# Fitting a minibinder to an acidic face of a barstar domain protein

How can a binder cover a surface where carboxylates lie beside tryptophans and valines? Burying the hydrophobic groups is favorable, but charged groups that lose their water need polar partners in return. This site, on a barstar (barnase inhibitor) domain-containing protein from Bacillota, poses both tasks at once.

Target sequence: MSEEIKNIIQYITNKDLVSIKMKLKSNDKIHIVELDGTYIKSWEDYICEIQNRFKFPTSCLDSVDRYLDWMRDLEWLDKEEFVLIINHFNDFCNDNPKIKEEIISDYENVILPFWQDEVKNVVVDGKAKHFLVYLVG

Starting minibinder, 65 residues in three helices: HSLAEIRRDAKKIKEMFDKKEELFEQGKSGTAEYSKAFFDYLKEIYLLHAKYGKAFLEALMEAFQ

In silico complex, binder last:
Amino acid sequence: MSEEIKNIIQYITNKDLVSIKMKLKSNDKIHIVELDGTYIKSWEDYICEIQNRFKFPTSCLDSVDRYLDWMRDLEWLDKEEFVLIINHFNDFCNDNPKIKEEIISDYENVILPFWQDEVKNVVVDGKAKHFLVYLVG
Amino acid sequence: HSLAEIRRDAKKIKEMFDKKEELFEQGKSGTAEYSKAFFDYLKEIYLLHAKYGKAFLEALMEAFQ
């Protein structure tokens, strides 16, 4: 029996994160990506981390469309659930708040809705998956 | 299923990906044609993954090398 999937962005504390990570570590079907916002200042920093941690088959530097395509594929990971954690979110892309806003907006409006619903409608036999985003303050 | 068969189908997936990329290079990434190319590519990945299992994922990553 499948549960209804709801993919959301959550602003959480470090205390909340400890509890969440304990649950996540017990499930090998979850792909977890954890970023440190103190070291990510720019789109290039972000994409370099994402490409490496999600193991993108090709580079998507300077192409939001290619990045969004890969984030809506992820089949090579062979996982059932995805979790993104951005630690020190207040520091994340501090020098370029427009980029910070665009990254978060793309999760809210493109990536998370795709995995929640759209994948089942636009791809025959597409399977909805959990994709959760935790922004740690 | 034979490894040769799986690799042949993974190569077809890469060709579909490359076709989508050609549309991108033509400035068509915002069009219905591009979206269809991308979703056709995803559909084929899902079908072949179901058909061949984990061996397909390995062949797919080889094709993207």

All structures and outcomes here are computed rather than measured, with each effect on binding inferred from a predicted interface. Every variant is made from the best design so far and compared with it, and every swap is in the binder.

## Helices 1 and 2 across the acidic face

The F17Y variant is predicted to bind far better than the starting design. On binder helix 1, either ring rests against target W70. Elsewhere, binder F39 gains contact with target V123, while binder Y46 loses target V119. Tyrosine keeps the aromatic packing and adds a hydroxyl that may suit the polar surroundings, though the contacts do not explain so large a gain. F17Y is carried forward.

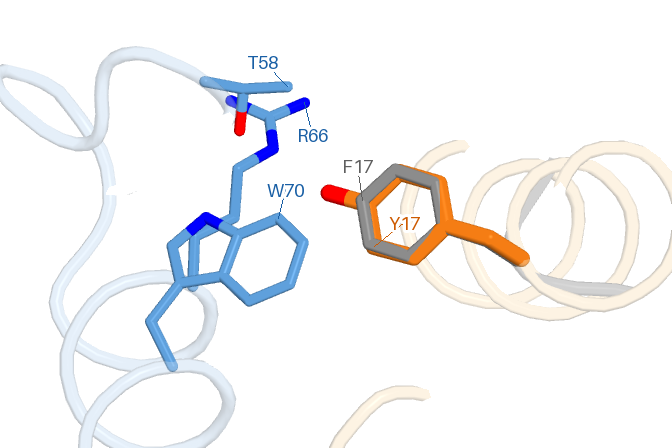
F17Y beside target T58, R66 and W70, with the old side chain gray, the new one orange and target residues blue. These views use one predicted model apiece and draw its polar contacts as dashes; the description keeps to bonds found in a majority of the models.

The predicted effect of F38N with Y46W is a large reduction in binding. On binder helix 2, F38 covers target D69 and R72, and Y46 lies against target E75, V123 and G126. The variant cannot be placed reliably, so its contacts are unknown. Removing one ring or enlarging the other could spoil the fit.

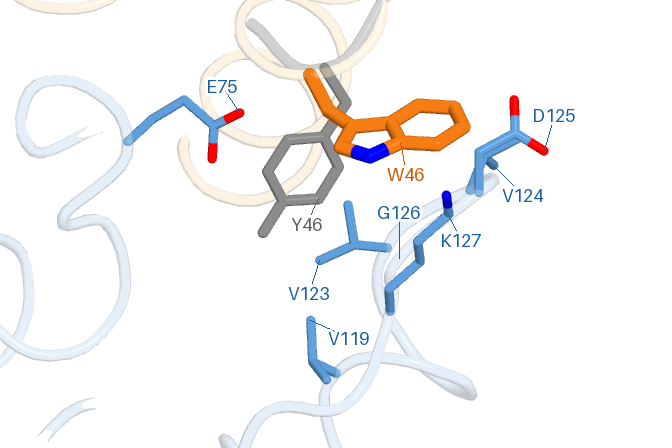
Y46W overlaid on the earlier pose, near target E75, V119 and V123 through K127.

In the variant combining F24D and Y34D, modelled recognition of the target is far poorer. Binder F24 touches target S63, D65 and R66, while binder Y34 hydrogen-bonds to target D69. Both new aspartates sit near target D65, and binder D24 also approaches target D69. Binder E25 loses its salt bridge to target R66. Charge repulsion probably compounds the lost contacts, though neither swap can be singled out.

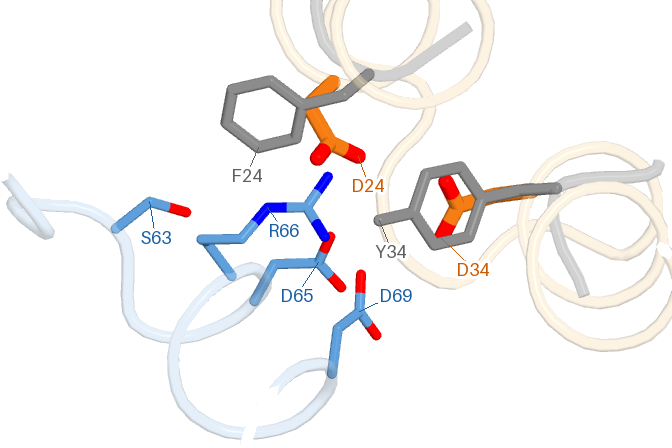
F24D and Y34D with target S63, D65, R66 and D69.

It seems from the prediction that the variant with E21R and Y46F binds far less strongly. Binder E21 forms a salt bridge with target R66, so arginine would bring like charges together. Phenylalanine removes the hydroxyl from binder Y46, whose side chain meets target E75. Either could matter, but no dependable binding arrangement emerges to show the new contacts.

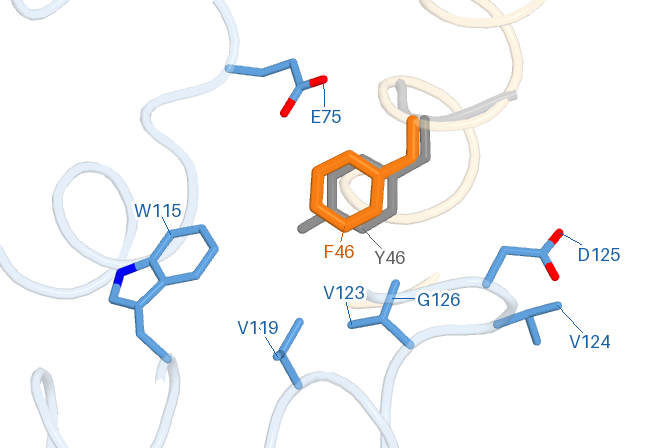
Y46F on the earlier pose, among target residues including E75, W115, V123 and G126.

Due to H49V, the computed interaction is severely undermined. H49, on binder helix 2, lies against target E75 and hydrogen-bonds to it. Valine's short, nonpolar side chain cannot make that bond, a plausible cause, although the variant's position on the target is uncertain.

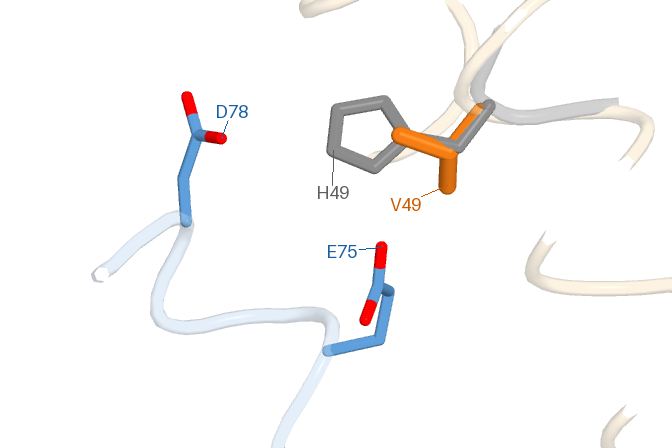
H49V overlaid on the earlier pose beside target E75 and D78.

## Helix 3 and the target's tryptophans

If the binder carries L57M, it is expected to bind less strongly. L57, on binder helix 3, contacts target E75 and D78. Methionine keeps the first but trades the second for target W76. The flexible chain may fit this spot less snugly than branched leucine.

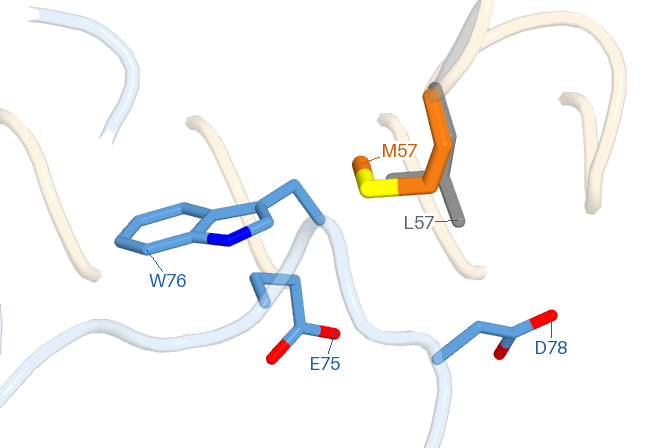
L57M with target E75, W76 and D78.

Set against the best design so far, the variant with Y46E and F64I is predicted to bind far worse. Y46E puts a carboxylate where a ring meets target E75 and V123. F64I removes the helix 3 ring that rests on target P57 and W70. Repulsion and lost packing are both plausible, but there is no trustworthy pose to distinguish them.

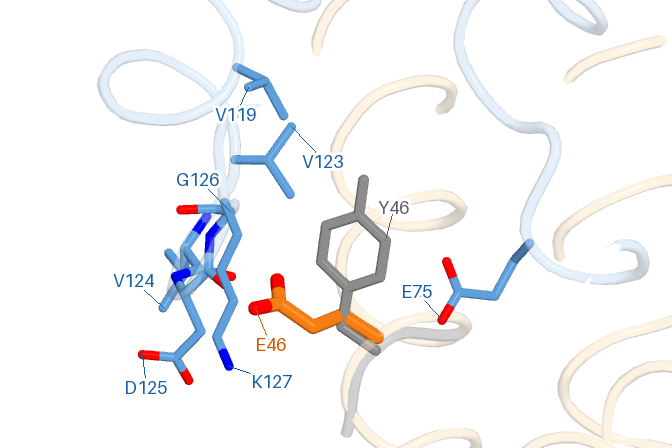
Y46E on the earlier pose, near target E75, V119 and V123 through K127.

The computed effect of L57N with M61I is a steep reduction in binding. Binder L57 lies along target E75 and D78, and binder M61 reaches target P57 and W76. Polar asparagine and shorter, branched isoleucine might each weaken this packing, though their contacts cannot be assigned with confidence.

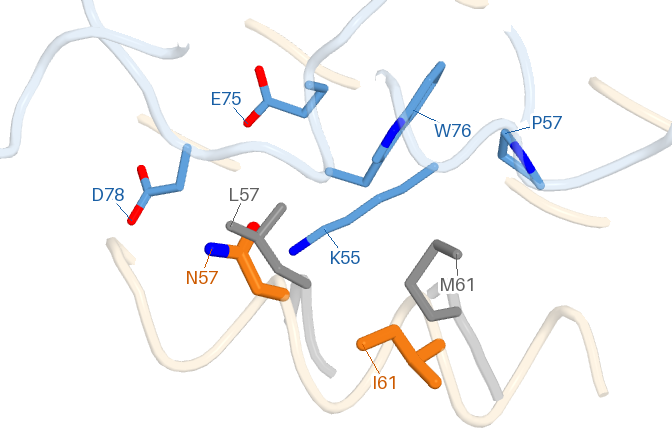
L57N and M61I with target K55, P57, E75, W76 and D78.

## Around target D65 and R66

In the S29T variant, predicted recognition of the target is better. In the loop between binder helices 1 and 2, serine and threonine both touch target D65 and hydrogen-bond to it. Binder E21 loses its packing against target R66 but keeps the salt bridge. The contacts do not explain the gain, although the added methyl may steady the loop. S29T joins F17Y in the best design so far.

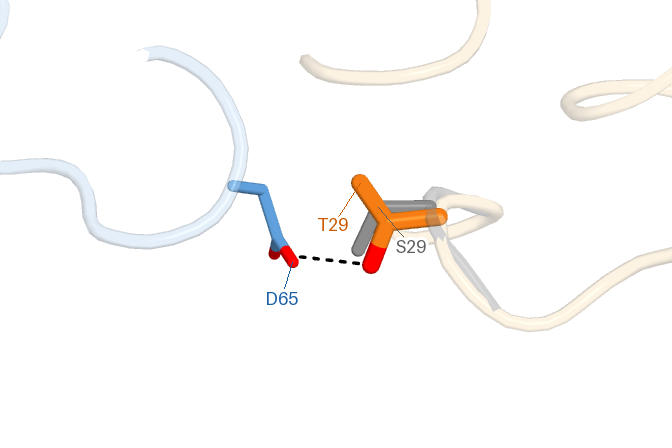
S29T beside target D65.

The E21D variant appears, in the model, to bind far less strongly. Aspartate preserves the salt bridge from binder helix 1 to target R66, while binder Y34 loses its packing against target D69. A shorter side chain may hold the bridge at some cost to the neighboring fit, which suggests that reach matters along with charge.

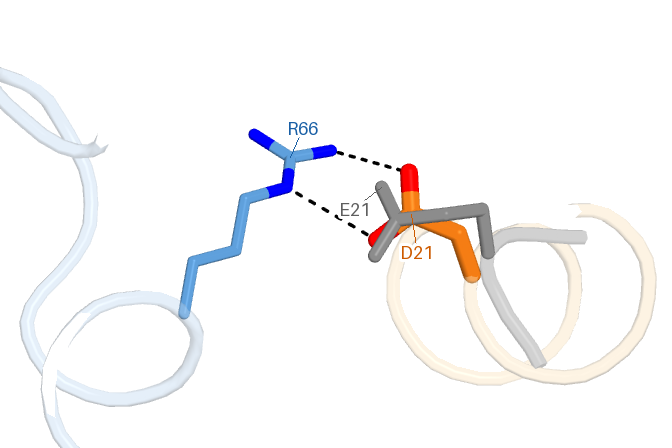
E21D beside target R66.

## Along helix 2 and into helix 3

With H49V, now in the design containing S29T, the predicted interaction is again severely undermined. Here binder H49 hydrogen-bonds to both E75 and D78 of the target, whereas the valine variant finds no reliable placement. The repeated result suggests that these carboxylates need a polar partner.

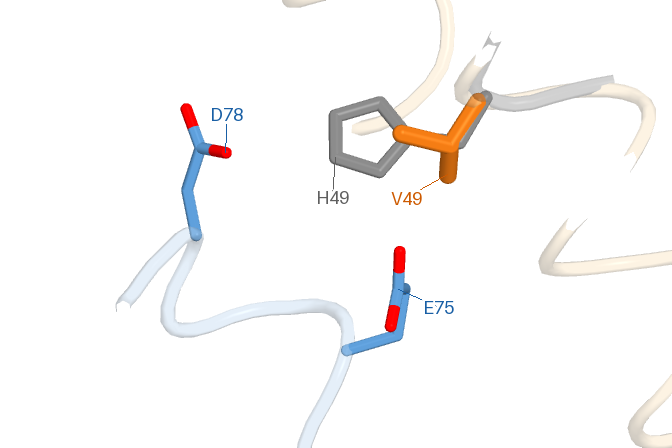
H49V laid onto the earlier pose, with target E75 and D78.

If the binder carries A32P, it is expected to bind about as strongly. Neither residue makes lasting contact with the target, and proline is often tolerated near the start of a helix, as here in helix 2. The swap is not kept.

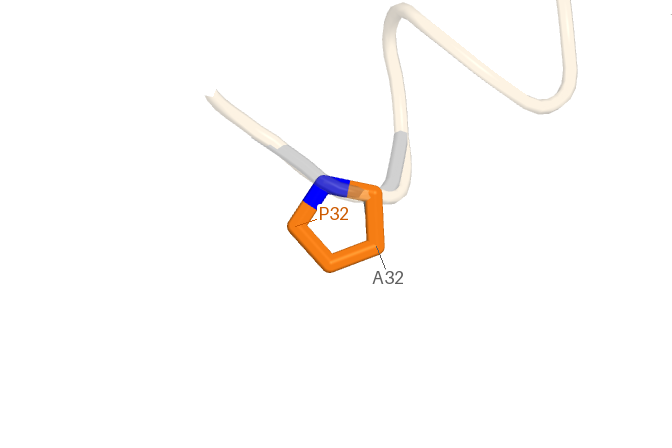
A32P, with no target residue close enough to draw.

The F38L variant is predicted to bind far worse than the best design so far. Binder F38 lies across target D69 and R72, and with leucine the complex becomes uncertain. Hydrophobicity alone seems insufficient, perhaps because a broad, flat ring covers these side chains better.

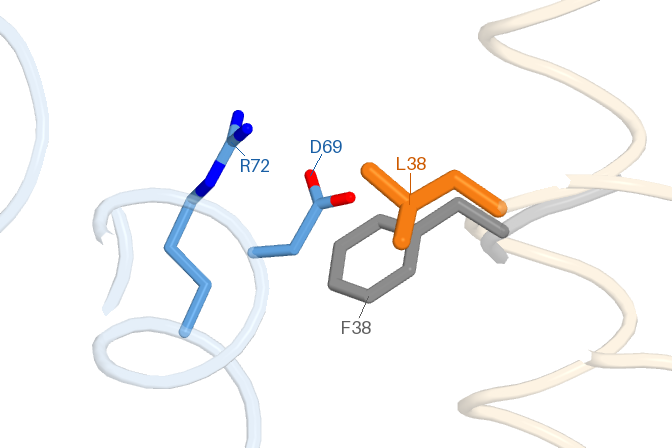
F38L with target D69 and R72.

The modelled effect of L57V is a reduction in binding. Valine keeps target D78, loses target E75 and gains target W76. Binder Y41 and H49 add packing against target D73 and D78 respectively, while binder E21 comes near the like charge of target D69. As with methionine, touching the tryptophan apparently does not make up for leucine's fit across both acidic residues.

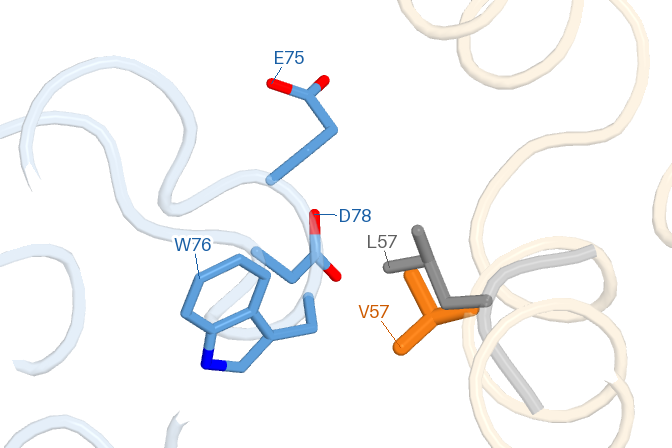
L57V with target E75, W76 and D78.

## From target R66 to the valine patch

In the variant combining F24L and E25D, predicted recognition is better. On binder helix 1, leucine keeps target D65 and R66 but gives up target S63. Binder D25 has no steady target contact, so the salt bridge from this position to target R66 disappears, while binder E21 regains its packing on that arginine. Smaller neighbors may let binder E21 settle in, but neither swap can be credited alone. Both are carried forward.

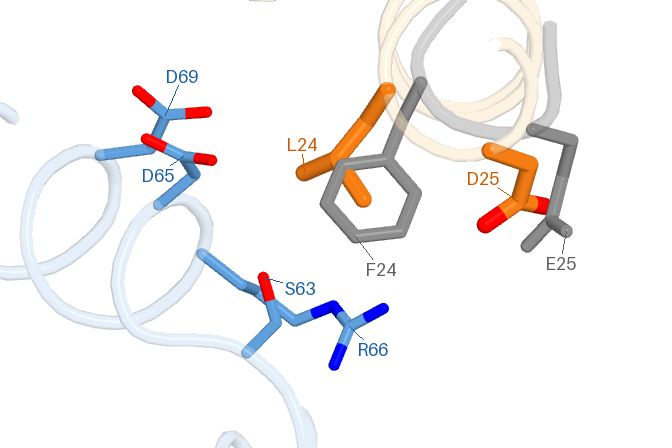
F24L and E25D with target S63, D65, R66 and D69.

Due to L42Y, the computed interaction is greatly weakened. L42, in the middle of binder helix 2, fits against target D73 and V123. Tyrosine may be too bulky for that space, though the variant yields no convincing pose to confirm it.

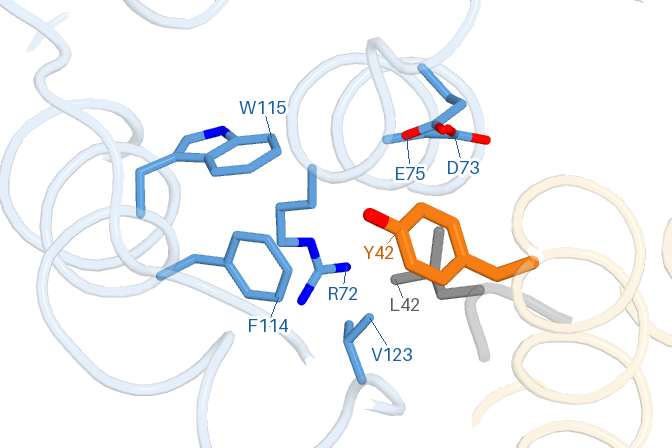
L42Y among target R72, D73, E75, F114, W115 and V123.

If the binder carries K43E, it is expected to bind far less strongly. K43, on binder helix 2, leans against target V124, and the glutamate's contacts remain unresolved. The swap shortens the hydrocarbon stretch available for packing and brings negative charge toward an acidic target, either of which could hurt.

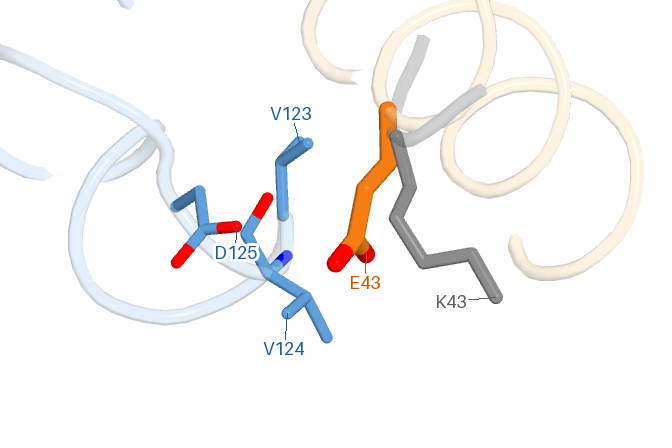
K43E overlaid on the earlier pose near target V123, V124 and D125.

## The interface as a whole

The best design overall carries F17Y, F24L, E25D and S29T. It is predicted to bind far better than the start, and its interface is modelled with confidence.

Final sequence: HSLAEIRRDAKKIKEMYDKKEELLDQGKTGTAEYSKAFFDYLKEIYLLHAKYGKAFLEALMEAFQ

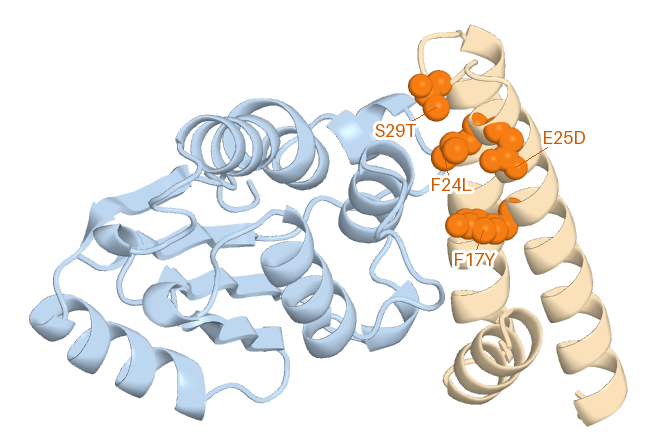
The final complex, with the target pale blue, the binder pale orange and side chains that differ from the start as orange spheres.

On binder helix 1 and the following loop, the predictions favor tyrosine at 17 against target W70, glutamate at 21 reaching target R66, and threonine at 29 bonding to target D65. Leucine at 24 and aspartate at 25 are supported only as a pair. Binder K20 and Y34 partner target D69, and binder Y41 partners target D73, although no variant isolates their contributions.

On binder helix 2, they favor an aromatic ring at 38, a compact leucine at 42, lysine at 43 and a hydrogen-bonding histidine at 49 facing target E75. On helix 3, leucine is preferred at 57. Binder Y46, M61 and F64 supply further packing that looks worth keeping, though the evidence comes only from paired swaps.

The predictions argue against placing new carboxylates beside the target's own, removing their hydrogen-bond partners, or changing the size and shape of the central packing residues. They favor a binder that covers the nonpolar parts of this surface closely while giving its charges a partner within reach.